# Mutating a minibinder against dTMP kinase

The target is dTMP kinase from Thermomonosporaceae.

Target sequence: MIVCIEGVNGSGKTTLATALAGIWPHGHARTLDPARHTVFGDTLRTAIMSATGLTADAETLAFASARLHTAGILAADRCPPASDLVVLERWAGAVAAYGAVAGGSPFLLRALEGTLTGALPIDVTVLVDVPGDIAADRLRRLGDPNRFETQGPAYLERVRRQYLAWAALRQVPVINGQQKAASVREQVAELIQARAAVTRGVPHTNTQESA

Starting binder sequence: SDDDVIDRFASSDGDGLRSEEDAEAFIQAFIALLLSPEGRRYLWRKYSEKRLARLAIAAVYYLSGDDDFKEYLRP

Computed backbone of the complex, before any changes:
């Protein structure tokens, strides 16, 4: 089972990811940030976070490359067993949303989103949605903001709006991130359970016995 | 074809970077390989994560119009 949690900085993705892994009743469970999971990705991300004068297309390529390398590592592990849980913080949705706000070329954004979508079979994707001002307040309480986090609540609101548009287009469930953490977890756990039931069960035993 | 891009990229990885045009063509091929399943498989098998990071940083600076991208192509 591979689950992706999308959302702006400060939306509560890490808290949700940790909570889902903690309640997983089957095999092994883990969380990861695909942009930082490998030495390659973390090195690249660190370099671009300290750089100036980067174009939107360059930044988008960097984050996509880090995530694509993580997909390669997960595929080389022969995919996690179906009983295991892997929770990803951001994937193709982040390219679509942050890339659009940054002014990236539509062609490149579409190509990178499609490349990421094809690189890893994600079973469940959700968007955890909070208003930009709420996200900004949460980030201030966490400390050490990066350059995306220092752009303020208006920037986070623009990213949020692009995420909502992306979720509508891709039919991604939107979960209200202002709810209590337990309520957010329960809603997402229901989606995971529904997906797992479809994967394990096919209600057509008469077809298999067809005479 | 992915094989054609891989072949051109591999042949230029060593001493093939003798001009600025060669450096630009090389990094463009690297970017094309990242967008391809076979290209990524080749890159992940061929290079250490440290070398891959340098190539990706070169691609980032190239796409930003920064001539410093060539500094990351050196061994």
């Amino acid at each position: 089972m591979i689950v992706c949690i999308e959302g702006v900085n400060g939306s509560g993705k890490t808290t949700l990811a940790t909570a889902l892994a903690g309640i997983w009743p089957h095999g092994h469970a883990r969380t990861l940030d695909p942009a930082r999971h490998t030495v390659f990705g973390d090195t690249l991300r660190t370099a671009i976070m300290s750089a100036t004068g980067l174009t939107a297309d360059a930044e988008t390529l960097a984050f996509a490359s880090a995530r694509l390398h993580t997909a390669g590592i997960l595929a080389a592990d022969r995919c996690p067993p179906a009983s295991d849980l892997v929770v990803l913080e951001r994937w193709a949705g982040a390219v679509a949303a942050y890339g659009a706000v940054a002014g990236g070329s539509p062609f490149l954004l579409r190509a990178l989103e499609g490349t990421l979508t094809g690189a890893l079979p994600i079973d469940v994707t959700v968007l955890v949605d909070v208003p930009g001002d709420i996200a900004a307040d949460r980030l201030r309480r966490l400390g050490d903001p990066n350059r995306f986090e220092t752009q303020g609540p208006a920037y986070l609101e623009r990213v949020r709006r692009q995420y909502l548009a992306w979720a509508a287009l891709r039919q991604v469930p939107v979960i209200n991130g202002q709810q209590k953490a337990a309520s957010v977890r329960e809603q997402v756990a229901e989606l995971i359970q529904a997906r797992a039931a479809v994967t394990r069960g096919v209600p057509h035993t008469n077809t298999q016995e067809s005479a | 074809s992915d094989d054609d891009v891989i072949d051109r990229f591999a042949s230029s990885d060593g001493d093939g970077l003798r001009s600025e045009e060669d450096a630009e063509a090389f990094i463009q091929a690297f970017i094309a390989l990242l967008l391809s399943p076979e290209g990524r498989r080749y890159l992940w098998r061929k290079y250490s994560e440290k070398r891959l990071a340098r190539l990706a940083i070169a691609a980032v600076y190239y796409l930003s119009g920064d001539d410093d991208f060539k500094e990351y192509l050196r061994p």

All structures and binding effects here are predictions, not measurements, and they may be mistaken.

## W to R at position 44, S to N at position 64

Binder W44 lies against target L68 and H69, while binder S64 touches target L54 and hydrogen-bonds to the backbone of T55. How does mutating both affect the design?

Result: Predicted binding is sharply reduced, and the starting design remains the incumbent. No reliable complex emerges. Losing the broad aromatic surface or displacing the short hydrogen bond could each be responsible.

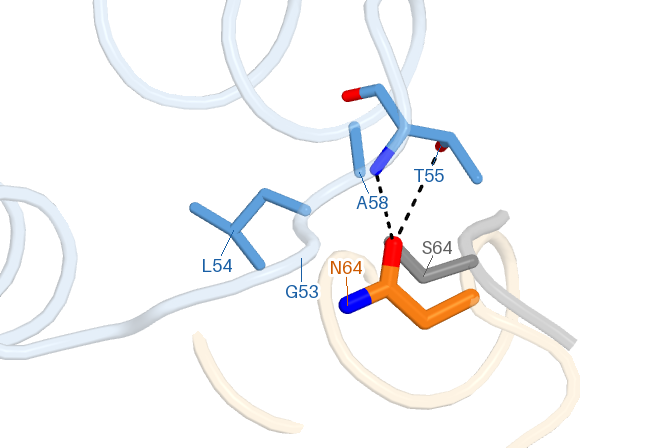
S to N at position 64 beside target G53, L54, T55 and A58, with the old side chain gray, the new one orange and target residues blue. In every panel, a dashed line is a polar contact in that particular model; some don't hold up in repeat predictions, and the text doesn't count them.

## I to L at position 31, L to V at 34, A to V at 53 and 56

In the binder's second helix, I31 contacts target L61, and L34 grazes target S65, L68 and T115. In its fourth, A53 meets target T43, and A56 meets target F40 and L44. What comes of these hydrophobic swaps?

Result: The design is far inferior by the score, and its placement is uncertain. V is bulkier than A and less suited to helices, so it may crowd the target's helix, though no mutation is isolated.

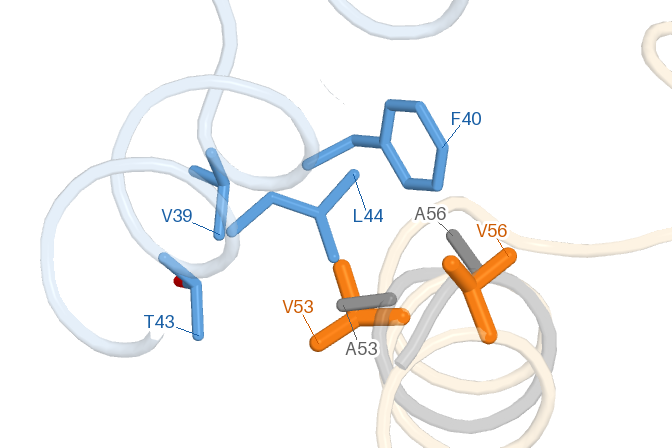
A to V at positions 53 and 56, with target V39, F40, T43 and L44.

## E to H at position 49, I to L at position 57

Binder E49 hydrogen-bonds to the backbone of target V39 and F40 and rests against both and H69. Binder I57 touches target A47. What do H and L do here?

Result: The pair is expected to reduce affinity, so the incumbent stays. Binder H49 keeps the same neighbors but loses the hydrogen bonds, while binder L57 adds target L44. The lost bonds are the likelier cause, since a carboxylate is well suited to accepting them from backbone NH groups.

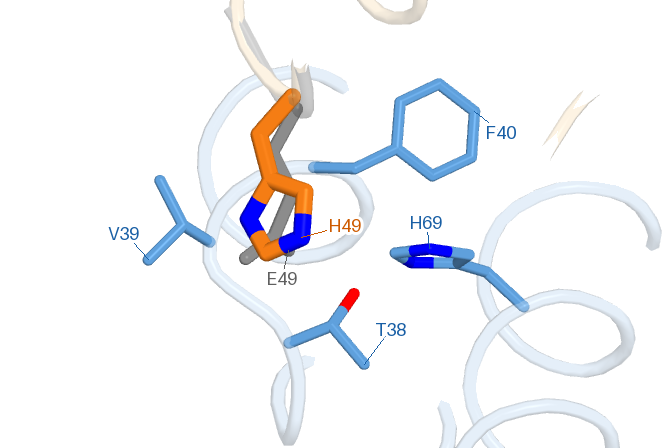
E to H at position 49, with target T38, V39, F40 and H69.

## R to E at position 40, E to L at 49, A to P at 56, Y to V at 61

Binder R40 leans on target L68, and binder Y61 on target L54. What if they change along with binder E49 and A56, which both meet target F40?

Result: The combination is predicted to be severely damaging, with no dependable binding arrangement. The L side chain cannot form hydrogen bonds, and P tends to disrupt a helix. Either could explain the outcome, and the other mutations may contribute.

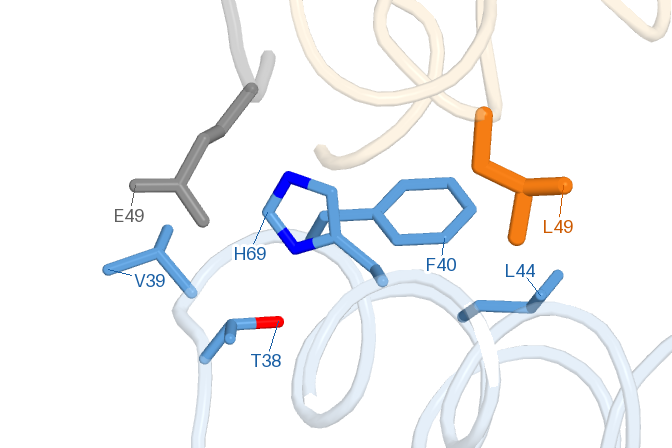
E to L at position 49, overlaid on the earlier design's pose, with target T38, V39, F40, L44 and H69.

## L to F at positions 34 and 52

Binder L34 brushes target S65, L68 and T115, and binder L52 sits against target F40. How do aromatic rings fare at these sites?

Result: Predicted binding is greatly reduced, and the binder has no well-defined position. Both sites stay hydrophobic, so shape is the likelier problem: at least one may lack room for a rigid ring.

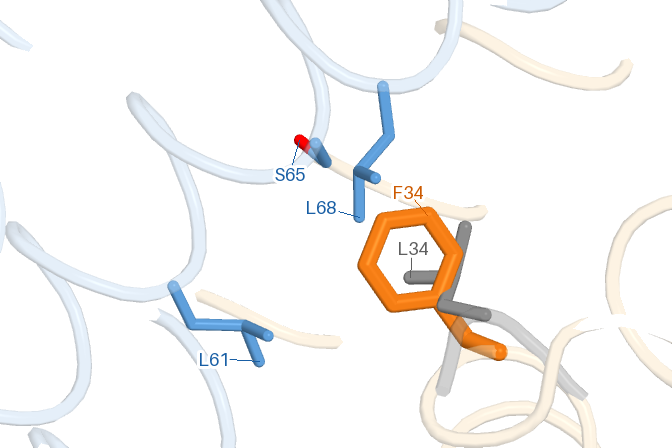
L to F at position 34, with target L61, S65 and L68.

## I to V at position 57, L to I at position 63

Binder I57 contacts target A47. Binder L63 lies against target A58 and L61, and its backbone hydrogen-bonds to target T55. Do such modest changes matter?

Result: By the score, this design is much inferior. Binder V57 only skims target L44 and A47. Binder I63 keeps its neighbors and adds target D57 but loses the T55 bond, and binder W44 loses target L68. A shorter side chain at 57 and branching near the backbone at 63 may together shift the binder.

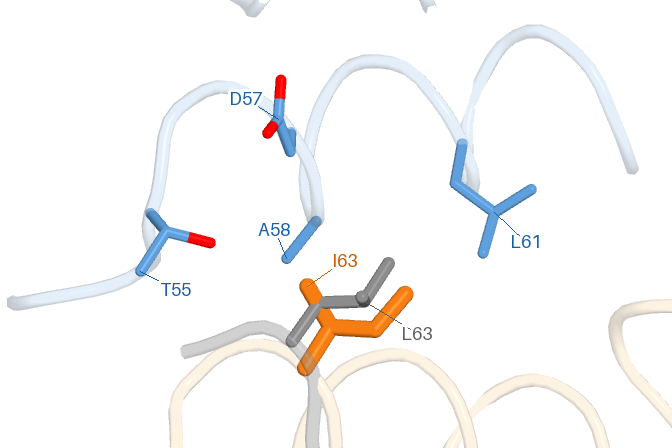
L to I at position 63, with target T55, D57, A58 and L61.

## S to D at position 11, R to K at 51, I to L at 57, Y to F at 61

Binder S11 and R51 have no lasting target contact, whereas binder I57 touches target A47 and binder Y61 touches target L54. What is their joint effect when mutated?

Result: Predicted binding is improved, and all four mutations pass into the new incumbent. Binder L57 reaches target L44 as well as A47, and binder F61 meets target A51 as well as L54. Binder D11 and K51 make no steady contact. Elsewhere, binder L35 gains target A111, while binder V60 loses target I48 and L54.

Better hydrophobic packing along the fourth helix is plausible, but no single mutation can be credited. The presence of L57 here also casts more suspicion on H49 in the earlier pair.

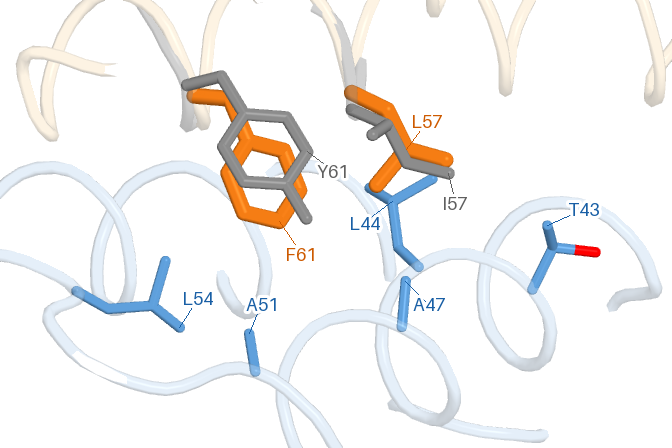
I to L at position 57 and Y to F at position 61, with target T43, L44, A47, A51 and L54.

## F to S at position 30, E to K at 49, A to L at 53, S to A at 64

In the incumbent, F30 grazes target S65, and A53 meets target F40 and T43. Binder E49 bonds to the backbone of target V39 and F40, and binder S64 to that of T55. How does this set perform?

Result: It is expected to reduce affinity drastically, and no trustworthy complex is predicted. K reverses the charge at 49 and A removes the hydroxyl at 64, probably undoing both polar anchors. L may also overfill position 53.

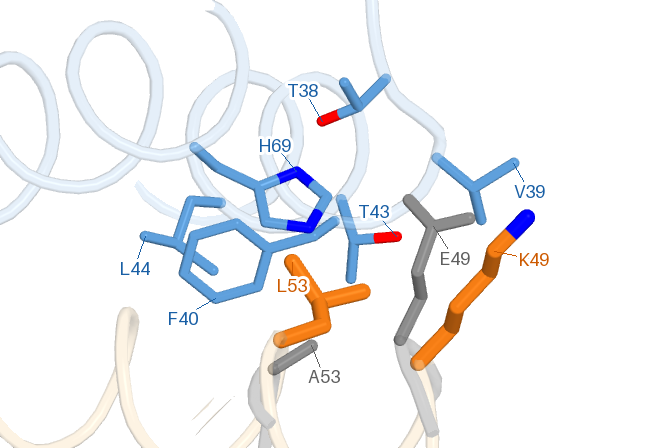
E to K at position 49 and A to L at position 53, overlaid on the earlier design's pose, with target T38, V39, F40, T43, L44 and H69.

## R to G at position 40, E to T at 49, F to Y at 61, S to Q at 64

Binder R40 contacts target L68, and binder F61 contacts target A51 and L54. What happens when they change and other polar residues replace binder E49 and S64, which bond to the target's backbone?

Result: The design ranks far below the incumbent by the score, with its docking unresolved. T may be too short and Q too long to reproduce the hydrogen bonds, while G can loosen a helix. Y61, present in the starting design, is a weaker suspect.

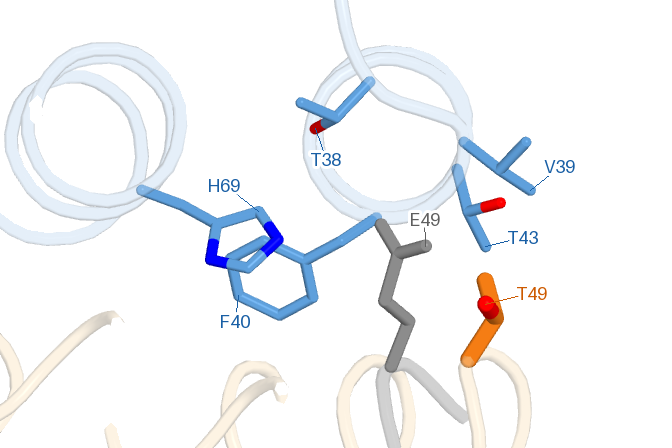
E to T at position 49, with target T38, V39, F40, T43 and H69.

## L to Y at position 35, A to V at position 53

Binder L35 rests on target A111 and L112, and binder A53 on target F40 and T43. What does enlarging both do?

Result: These mutations are predicted to be highly damaging, leaving the binder without a reliable placement. Crowding at either site could be the reason. Both designs with V53 fare poorly, although each carries other changes.

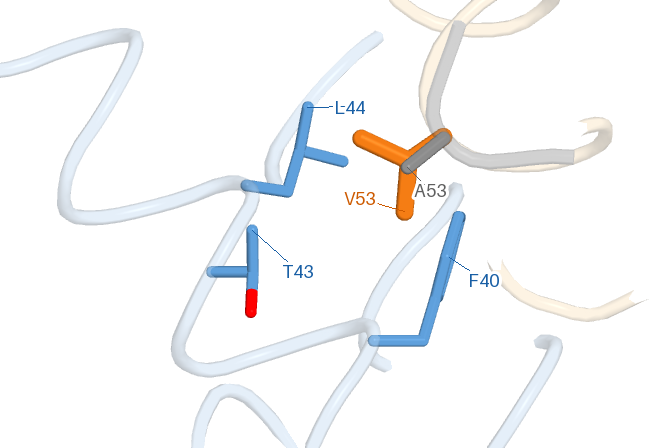
A to V at position 53, with target F40, T43 and L44.

## L to M at positions 52 and 63, A to S at 53, A to R at 56

Binder L52, A53 and A56 surround target F40, with A53 also touching target T43 and A56 target L44. Binder L63 contacts target T55, A58 and L61. How does this reworked fourth helix compare?

Result: Predicted binding is heavily reduced, and the structure of the complex is uncertain. R56 is a natural suspect, as it puts a long, charged side chain where a methyl group faces hydrophobic residues. Its effect cannot be separated from the rest.

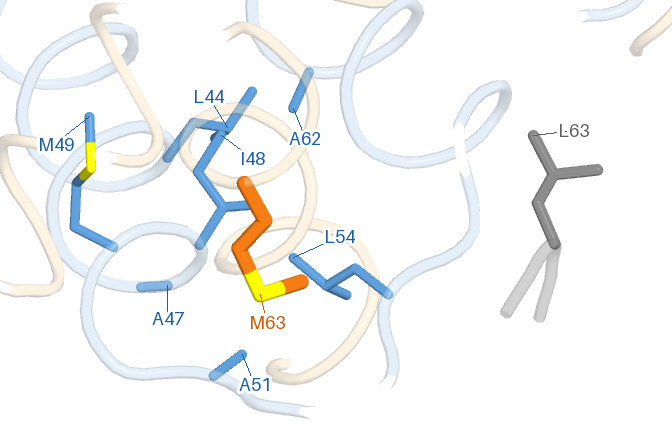
L to M at position 63, overlaid on the earlier design's pose, with target L44, A47, I48, M49, A51, L54 and A62.

## F to G at position 30, R to P at 40, L to H at 52, L to G at 63

Binder F30 skims target S65, binder R40 meets target L68, and binder L52 meets target F40. Binder L63 lies on target A58 and L61 and bonds to T55. What follows from replacing them?

Result: A large reduction in affinity is expected, and no convincing complex forms. G removes packing surface, G and P both tend to destabilize helices, and H is more polar than L. The binder's fold may suffer along with its interface.

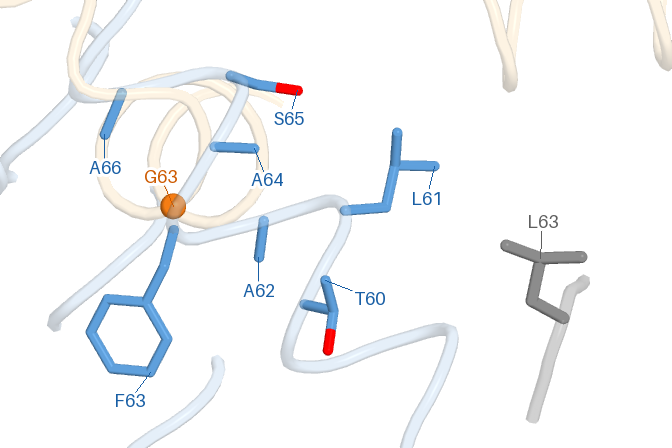
L to G at position 63, overlaid on the earlier design's pose, with target T60, L61, A62, F63, A64, S65 and A66.

## L to A at position 34, A to T at position 59

Binder L34 now sits against target S65 and L68, while binder A59 only brushes target L61. What if the first shrinks and the second grows?

Result: The score puts this design far beneath the incumbent, and its binding position is unclear. A34 may leave a gap, or the branched, polar T59 may fit poorly near target L61.

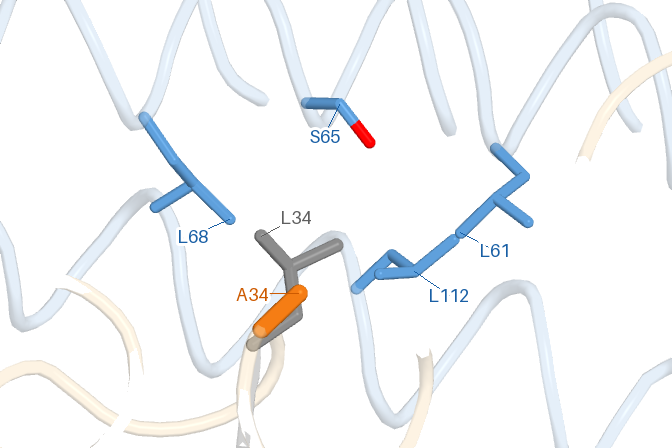
L to A at position 34, overlaid on the earlier design's pose, with target L61, S65, L68 and L112.

## D to A at position 3, F to H at position 61

Binder D3, in the first helix, has no steady target contact. Binder F61 lies against target A51 and L54. What is the effect of this pair?

Result: It is predicted to be advantageous, and both mutations carry forward in the new incumbent. Binder A3 has no steady contact either, binder H61 only grazes target L54, and binder L35 loses target L112. The contacts do not explain the gain. Removing a charge at 3 or placing a more polar ring at 61 might help, but neither is tested alone.

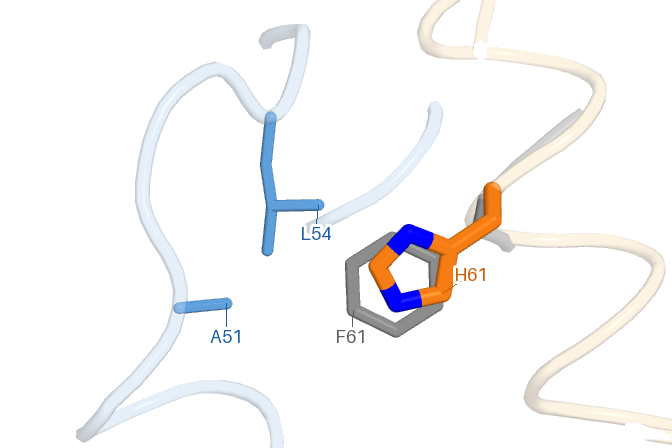
F to H at position 61, with target A51 and L54.

## L to Y at position 35, S to N at position 64

Binder L35 now contacts target A111, and binder S64 still touches target L54 and bonds to T55. How do Y and N behave together?

Result: Predicted binding is strongly reduced, with no credible arrangement of the two proteins. Each mutation has already appeared in another poorly ranked design. Both sites may be short of space, although this pairing cannot show which matters.

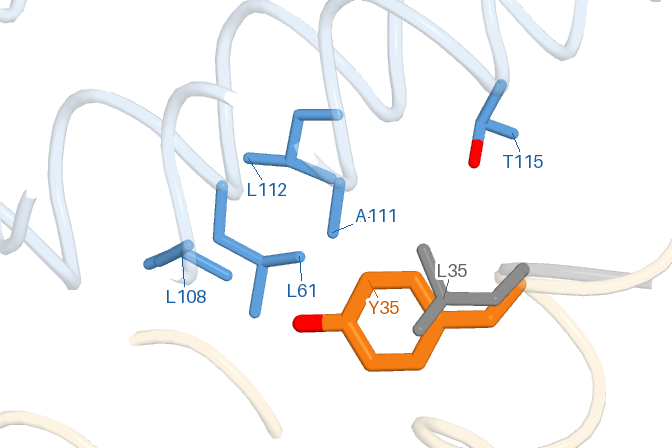
L to Y at position 35, with target L61, L108, A111, L112 and T115.

## L to N at position 34, A to L at 59, H to V at 61, L to M at 63

Binder L34 lightly touches target L61, S65, L68 and T115. Binder A59 brushes target L61, binder H61 brushes target L54, and binder L63 contacts target T55, A58 and L61. Where do these mutations leave the design?

Result: It is far inferior by the score and cannot be placed with confidence. Lightly touching residues may still support the binder's fold, which a polar N34 or larger L59 could disturb. V61 or M63 could also be responsible.

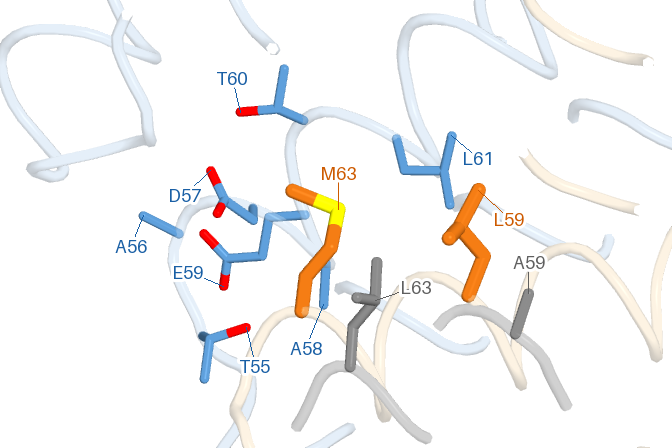
L to M at position 63 and A to L at position 59, overlaid on the earlier design's pose, with target T55, A56, D57, A58, E59, T60 and L61.

## R to L at position 40, S to R at position 64

Binder R40 rests on target L68, and binder S64 sits by target L54, bonded to T55. What happens when one site loses a charge and the other gains one?

Result: The pair is expected to reduce affinity steeply, and the predicted complex is unreliable, so the incumbent stands. L could in principle suit target L68, which makes R64 the likelier problem: it is much too long to mimic the hydroxyl of S.

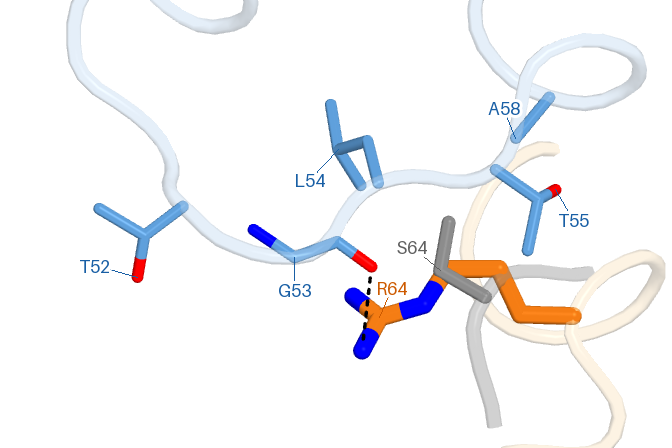
S to R at position 64, with target T52, G53, L54, T55 and A58.

## What the predictions favor

The best design overall carries D to A at position 3, S to D at 11, R to K at 51, I to L at 57 and Y to H at 61. It is superior to the start by the score, and its interface is confidently predicted.

Final binder sequence: SDADVIDRFADSDGDGLRSEEDAEAFIQAFIALLLSPEGRRYLWRKYSEKKLARLALAAVHYLSGDDDFKEYLRP

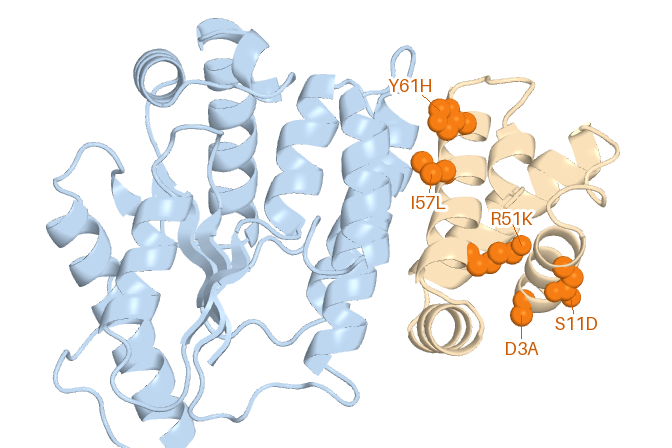
The whole final complex, with the target pale blue, the binder pale orange and side chains that differ from the start as orange spheres.

The predictions favor a mostly hydrophobic fourth helix with polar anchors at its ends. Binder E49 bonds to the backbone of target V39 and F40, while binder S64 and the backbone of binder L63 bond to target T55. Between them, binder L52 and the small A53 and A56 fit around target F40, binder L57 covers target L44 and A47, and binder V60 and L63 lie over target A58, A62 and L61.

From the other helices, binder F30 and I31 meet target L61, binder L35 meets target A111, and binder R40 and W44 cover target L68, with W44 also reaching H69. Binder position 61 accepts Y, F or H, and the other retained changes outside position 57 make no steady target contact.

Because mutations always come in groups, the cautions are inferences. The predictions favor keeping L at binder positions 34, 35, 52 and 63, and avoiding added bulk at 53, 56 and 59, G or P within the helices, and replacements for E49 or S64.